# Tuning a minibinder against HypA

The target is the hydrogenase maturation factor HypA from Alphaproteobacteria.

Target sequence: MHEFSVCQALMEQVTVIADQHPGGRIVGIHLYNGPLSGVDSTLLQHAFEFSKKETLFADCLLSIENHPLRVHCRNCLNDREIAVNDWTCPVCASLDTEVIGGEELILAQVQLDVP

Starting minibinder: SIYSAEVVDEDGNTLVLEIFKGKYFIYKVDKNLNVLGAVIINEDDEDVEYYSAKSENAEFSKAKLEKDSDDYYIITLYDEDGNEVKTFRIPAPQ

Modelled complex:
């Protein structure tokens, strides 16, 4: 369980981005969270609300969009969305699937208010 | 790199210690991952206590971290009035 450390790393990454736009105020952060990222979205949200106080993130809104596990089915030769508890292709029931998405926490967007 | 350690109390709540980039993150969660309290301590503070007020419903708002041995820390939690709430022994990084 490391969501507070993940939150700190996120805030540092966003600070680097914001520093490229002097005078910009950080107003939004949008994340995609996959089911295999090892990060709990609810706990990360709580960690952010706690950690943002009295920082340049004080007025920033964090949005986390949970994304499904994605696989490539080698039988159908197509990409599929699957549940973490069932690794079969939802169309053809093949077990010959390869994970292609849902393994990461992704920084999708930073919103800056620049004068 | 991140160091993380956990201790489960008799009520099934979990105390978490994270160490990352010169900071100690000390927080407690229930079985549903609701945050019952959280504190951030900077490692280079001469007083190893750093308090961050949360909501009025937090179980604690202050913590103290002390080295117990080469292998363990002692973490003491306090409420906003400074009363000791609970003490934990938690693994330290090697």
């Amino acid at each position: 369980m490391h969501e507070f450390s993940v939150c700190q790393a996120l805030m540092e990454q966003v600070t680097v981005i914001a520093d490229q736009h002097p005078g910009g105020r950080i107003v939004g952060i949008h994340l995609y969270n996959g089911p295999l990222s090892g990060v709990d979205s609810t706990l990360l949200q709580h960690a952010f609300e706690f950690s943002k106080k009295e920082t340049l993130f004080a007025d920033c809104l964090l949005s986390i969009e949970n994304h499904p596990l994605r696989v490539h089915c080698r039988n159908c030769l197509n990409d599929r969305e699957i549940a973490v508890n069932d690794w079969t292709c939802p169309v053809c029931a093949s077990l010959d699937t390869e994970v292609i998405g849902g393994e990461e926490l992704i920084l999708a967007q930073v919103q800056l208010d620049v004068p | 790199s991140i160091y993380s350690a956990e201790v489960v109390d008799e009520d099934g709540n979990t105390l978490v210690l994270e160490i990352f980039k010169g900071k100690y993150f000390i927080y407690k969660v229930d079985k549903n991952l609701n945050v019952l309290g959280a504190v951030i301590i900077n490692e280079d503070d001469e007083d190893v206590e750093y308090y961050s007020a949360k909501s009025e419903n937090a179980e604690f708002s202050k913590a103290k971290l002390e080295k117990d041995s080469d292998d363990y820390y002692i973490i003491t939690l306090y409420d906003e009035d400074g009363n000791e709430v609970k003490t934990f022994r938690i693994p330290a990084p090697q």

All structures here are computed, and every change in binding reflects how a prediction model rates the variant's interface, with nothing measured.

## 1. What happens with E6M+E18P+K21I?

The modelled interface deteriorates sharply, and the variant has no reliable placement on the target. In the starting design, binder strand residue E6 hydrogen-bonds to the backbone of target M1, while loop residue K21 forms a salt bridge with target E12. Binder E18, on the second strand, hydrogen-bonds to the backbone of target E3, F4 and S5. All three replacements remove polar groups, and proline may also distort the strand.

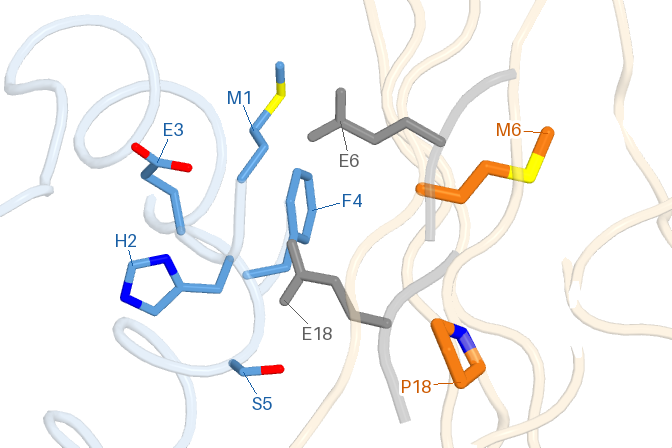
E18P and E6M overlaid on the earlier pose near target M1 to S5, with old side chains gray, new ones orange and target residues blue. Only one of the repeated predictions is pictured each time, with dashes for its possible hydrogen bonds; the text follows the consensus of the predictions, so the two can differ.

## 2. How does V16I+E18G fare?

This pair is expected to hurt badly, leaving the binder's position uncertain. Binder V16 rests against target M1, and isoleucine is a modest enlargement. Glycine is the likelier problem: it removes E18's carboxylate, which suits the exposed backbone NH groups at the start of a target helix.

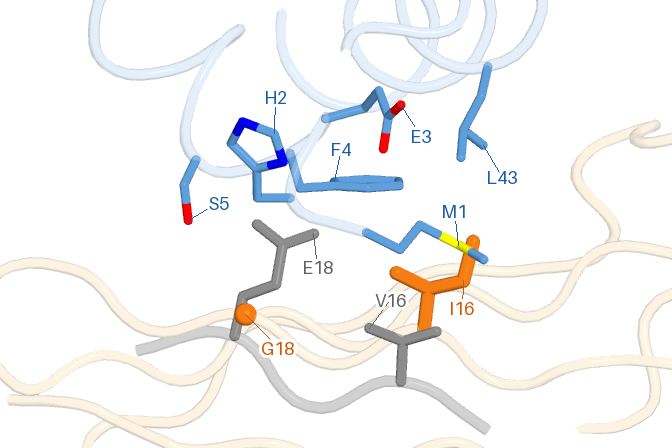
E18G and V16I overlaid on the earlier pose, near target M1 to S5 and L43.

## 3. What does E18D+F20I do?

It makes binding less likely, by the model, and yields no dependable pose. Aspartate keeps E18's charge but may be too short to reach the target backbone. Isoleucine also replaces the ring of binder F20, which lies along target S5, Q8 and A9, so either mutation could be responsible.

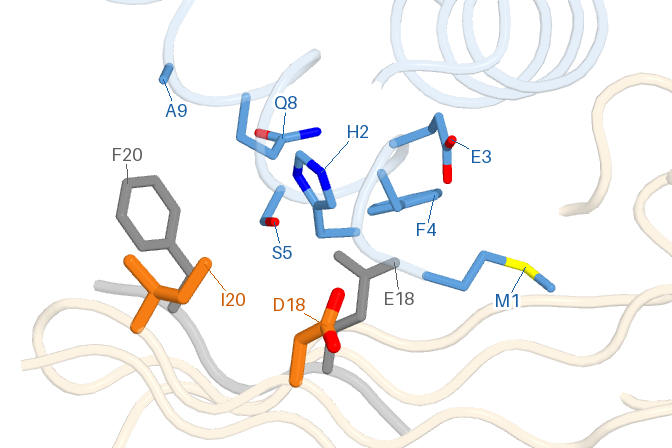
E18D and F20I beside target M1 to S5, Q8 and A9.

## 4. What about K23F?

The predicted interface is much poorer, and the model cannot place the binder with confidence. Binder K23, on the third strand, only grazes target Q8, which hardly explains so large an effect. A rigid, nonpolar ring may fit this polar spot badly.

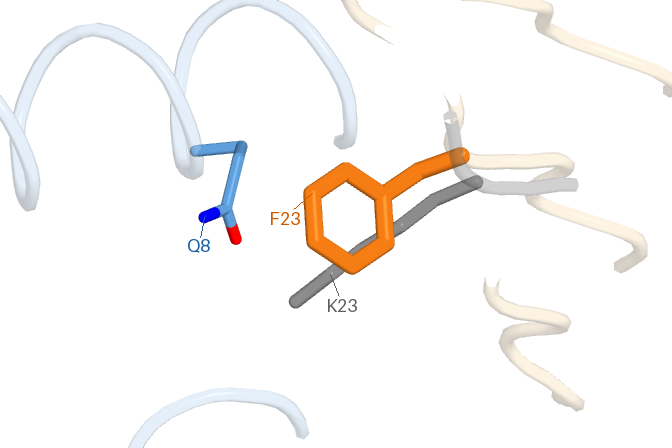
K23F beside target Q8.

## 5. How does the model respond to S4D+F20Y?

The modelled interface improves, and this variant becomes the working design. Like the serine before it, binder D4 hydrogen-bonds to the backbone of target M1, but it also nestles against M1 and H2 and hydrogen-bonds to H2. Binder Y20 keeps the ring's contacts with target S5, Q8 and A9 and adds a hydrogen bond to E12, as its hydroxyl allows. Both mutations add polar contacts while preserving the old ones, so either may contribute.

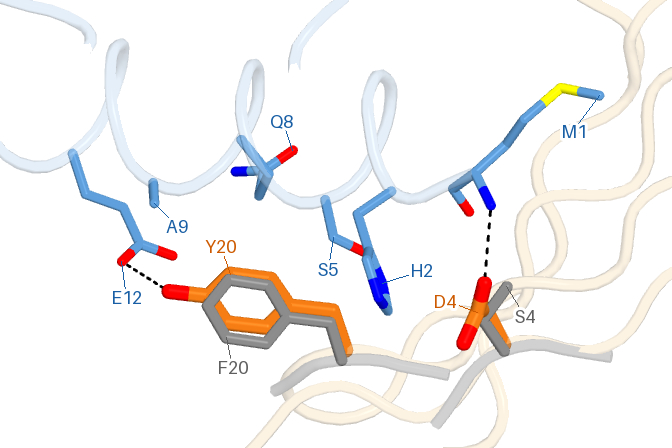
F20Y and S4D with target M1, H2, S5, Q8, A9 and E12.

## 6. What comes of E18I+I19L+I40F?

Binding becomes far less likely in the model, with no convincing pose. Binder strand residues I19 and I40 only brush target S5 and S51, respectively. Losing E18's hydrogen bonds is the most plausible cause: isoleucine avoids a nearby like charge, target E3, but offers the backbone no polar partner.

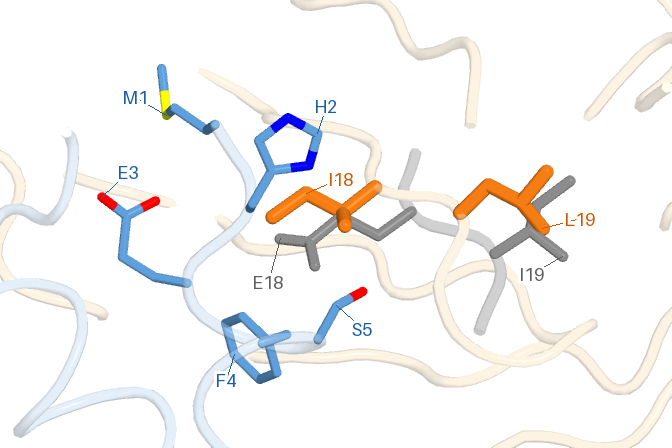
E18I and I19L overlaid on the earlier pose, near target M1 to S5.

## 7. What is the effect of I2S+E18A+Y20R?

A large loss in binding is predicted, and the docking is unresolved. Serine shrinks binder I2, a loop residue lying against target H2 and S5, and alanine strips away E18's carboxylate. Arginine could in principle pair with target E12, but it gives up the ring that covers S5, Q8 and A9.

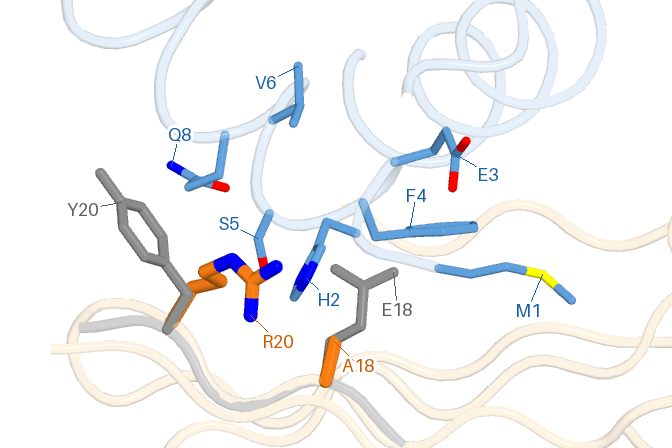
E18A and Y20R overlaid on the earlier pose, near target M1 to V6 and Q8.

## 8. Does E6L+S55I help or hurt?

It is expected to hurt a great deal, and no trustworthy pose emerges. Leucine cannot reproduce the hydrogen bond from binder E6's side chain to the backbone of target M1. Binder loop residue S55 has only a faint contact with target F50, which points toward E6L, though the pair is not separated.

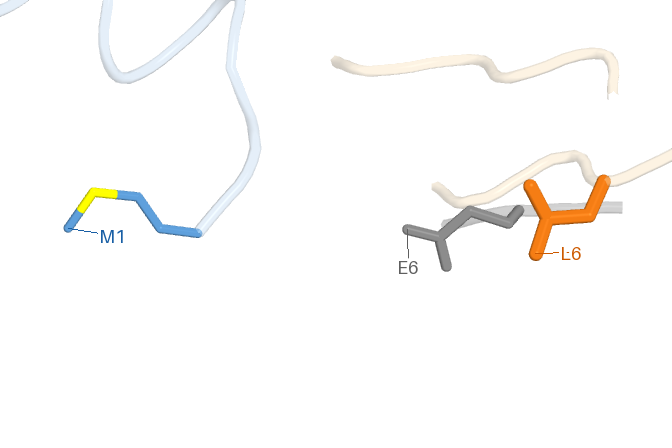
E6L beside target M1.

## 9. How does D4Y+K21I compare?

The modelled interface deteriorates severely, with no settled binding position. Tyrosine puts a bulky ring where the small binder D4 hydrogen-bonds to target M1 and H2. Isoleucine also removes the salt bridge between binder K21 and target E12, so polar contacts are at stake in both places.

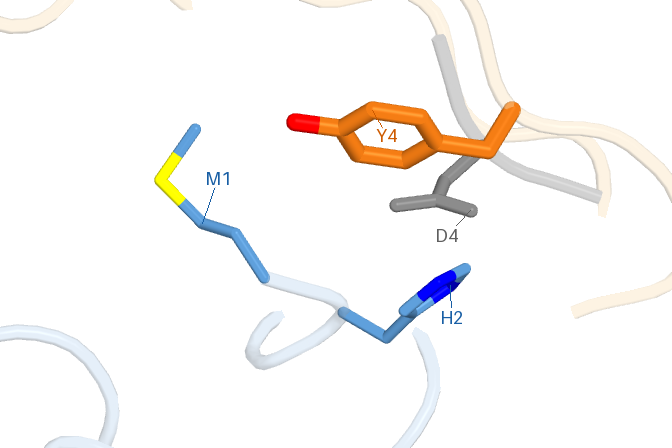
D4Y beside target M1 and H2.

## 10. What happens with Y20N+K21S+A38D?

By the model, this variant is much less likely to bind, and its placement is unreliable. The shorter residues at binder positions 20 and 21 probably cannot cover the target helix or reach its E12. Binder A38, on the fourth strand, sits against target F4 and F50, a greasy setting where a charged aspartate is likely costly.

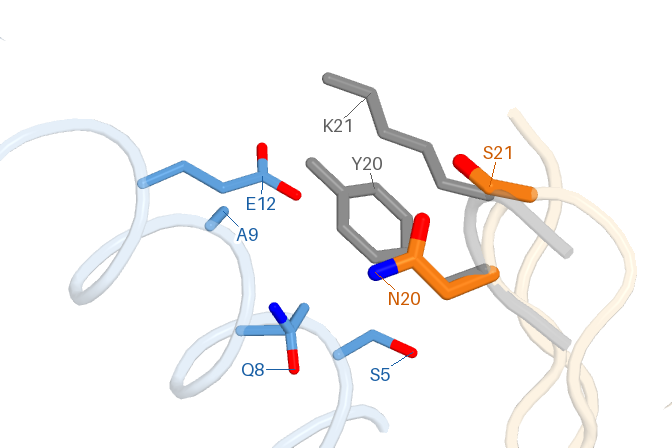
Y20N and K21S overlaid on the earlier pose, near target S5, Q8, A9 and E12.

## 11. What about V16E+Y27F+A53E?

The prediction worsens steeply, leaving no credible pose. Binder V16 and A53 make nonpolar contacts with target M1 and F50, respectively, and glutamate brings a charge to each, probably a poor match. Binder Y27, which lies against target M1 and F4, keeps its ring but loses its hydroxyl.

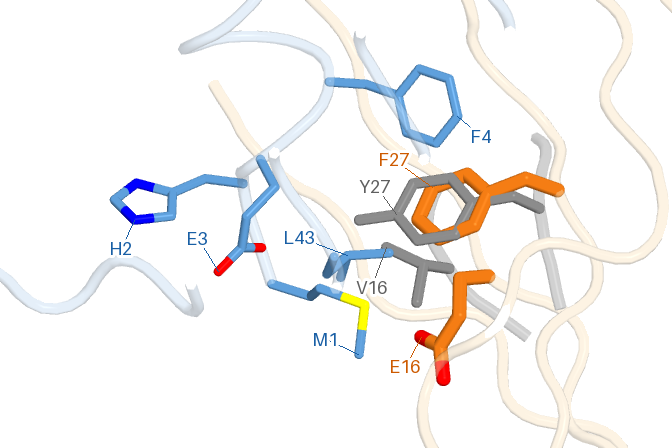
Y27F and V16E with target M1 to F4 and L43.

## 12. What does K28L+I40M+A53S do?

This trio is expected to help, and it joins the working design. On the binder's fourth strand, I40 only skimmed target S51, whereas the flexible M40 settles against target F50. Binder Y51 now meets that ring too, while S53 touches it less than alanine did. Position 28 makes no lasting target contact before or after. Better coverage of F50 may explain the gain, but no mutation is isolated.

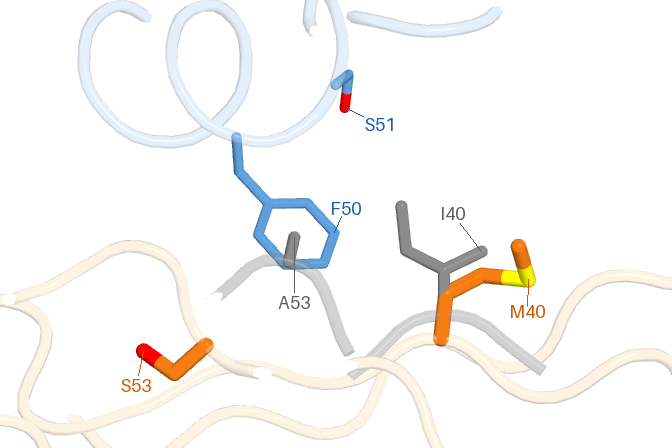
I40M and A53S beside target F50 and S51.

## 13. How does I2Q+K21I+F25I fare?

The modelled interface suffers heavily, and the binder's location becomes uncertain. Binder F25, on the third strand, lies against target F4 and Q8, and isoleucine probably fills that space less well. The variant also makes binder I2 polar beside target S5 and removes K21's salt bridge with target E12, so the blame cannot be assigned.

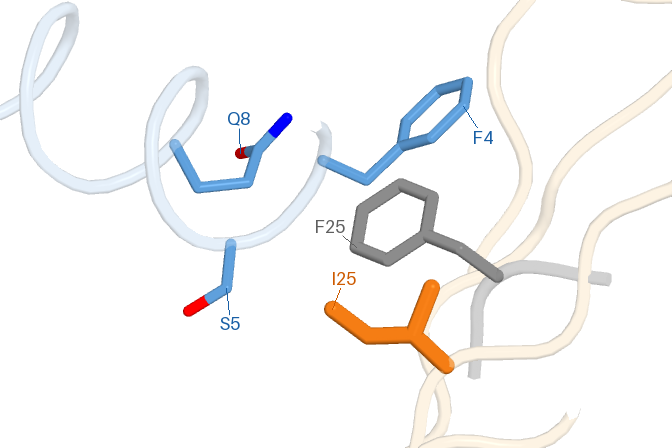
F25I with target F4, S5 and Q8.

## 14. What is the effect of V48G?

Predicted binding is essentially unchanged, so the working design keeps valine. This binder loop position has no consistent target contact with either residue. Elsewhere, binder Y51 leaves target F50 and the backbone of binder K54 gains a hydrogen bond to target K53, with no evident net effect.

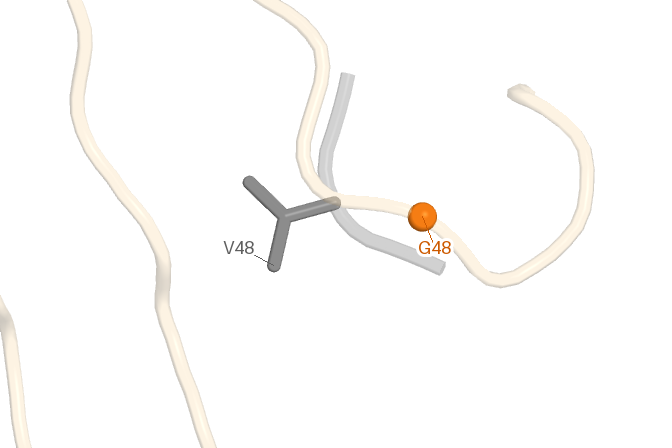
V48G, with no target residue close enough to draw.

## 15. What comes of D68E?

The modelled interface holds about steady, and the mutation is not kept. It preserves the charge at a position on the binder's sixth strand where neither residue makes lasting contact with the target.

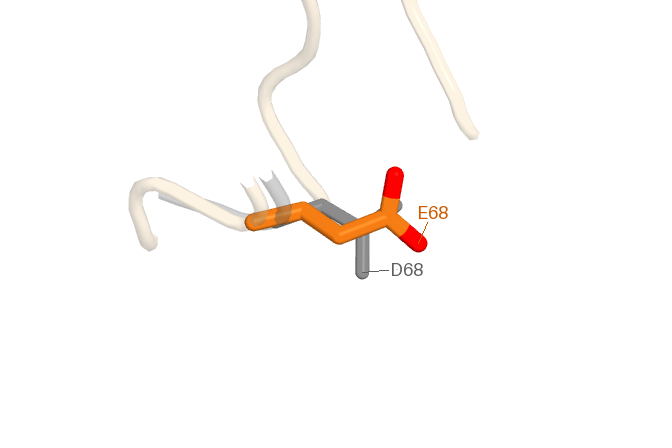
D68E, with no target residue near enough to show.

## 16. Does K23N help or hurt?

It is expected to hurt. Binder K23 lightly touches target Q8, and the shorter asparagine loses that contact. Together with K23F, this suggests that lysine's reach or charge matters more than so faint a contact implies.

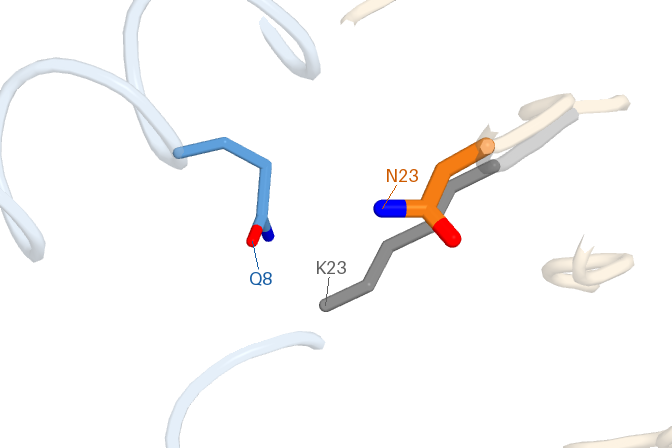
K23N beside target Q8.

## 17. How does the model respond to A58G?

It rates the variant more likely to bind, and G58 enters the working design. Neither residue makes steady contact with the target from this binder loop, so the contacts do not explain the gain. Glycine's backbone freedom might let the loop settle differently.

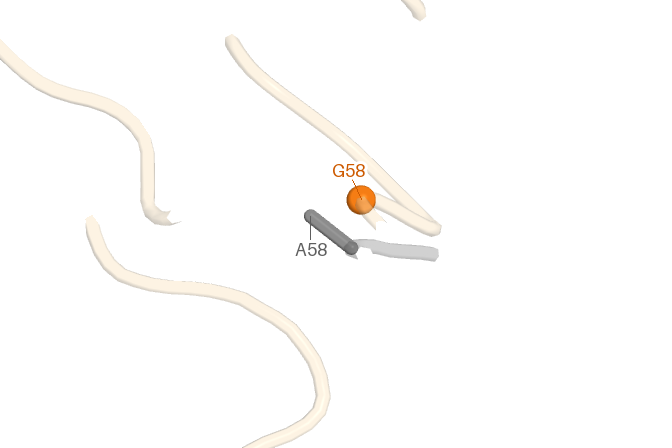
A58G, with no target residue close enough to draw.

## 18. What happens with K23R+Y27F+V39T?

The modelled interface deteriorates, and the working design stands. Binder R23 keeps lysine's current hydrogen bond to target Q8 and adds a salt bridge with E12. Binder F27 stays on target F4 but trades L43 for M1, while position 39 still only grazes target F50. Binder E56 gains contact with F50, but binder I2, D4 and A38 lose their packing against target S5, M1 and F4, respectively. Those losses may outweigh the new contacts.

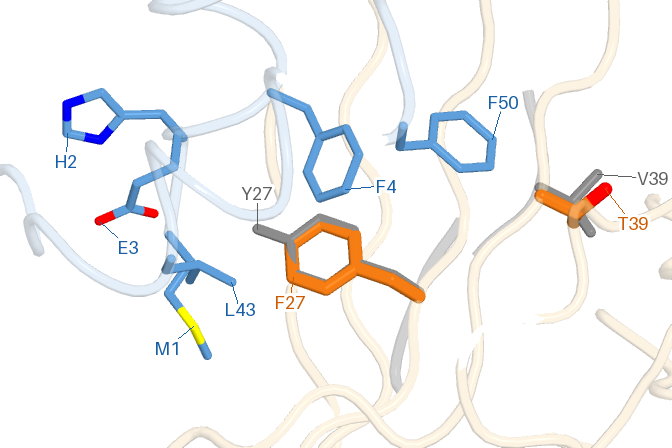
Y27F and V39T with target M1 to F4, L43 and F50.

## What does HypA want from a binder?

The best design carries S4D+F20Y+K28L+I40M+A53S+A58G. Its interface is confidently modelled and predicted to be far better than the starting one.

Final sequence: SIYDAEVVDEDGNTLVLEIYKGKYFIYLVDKNLNVLGAVMINEDDEDVEYYSSKSENGEFSKAKLEKDSDDYYIITLYDEDGNEVKTFRIPAPQ

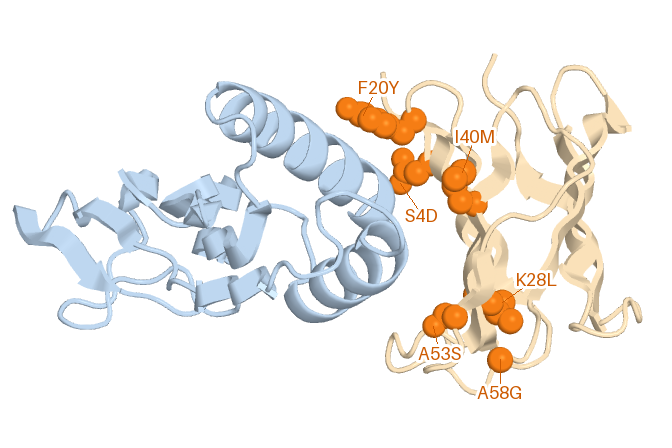
The final complex, with the target pale blue, the binder pale orange and side chains that differ from the start as orange spheres.

The predictions favor acidic side chains facing the backbone of the target's N-terminus: binder D4 and E6 at target M1, and binder E18 at target E3 to S5. Every variant replacing E18 fares worse, though each carries other mutations too. Along the target's first helix, the favored arrangement is tyrosine at binder position 20 and lysines at 21 and 23, serving target Q8 and E12.

Nonpolar contacts complete the modelled interface. Binder V16, V29 and L33 surround target M1, while binder F25, Y27, A38 and M40 cover the patch formed by target F4 and F50. At its edge, binder S53 and E56 hydrogen-bond to target H46.

The predictions argue against shortening or removing the E18 side chain, swapping the polar anchors for hydrophobic residues, replacing K23, or placing charges at binder positions 16, 38 and 53, against the target's nonpolar side chains.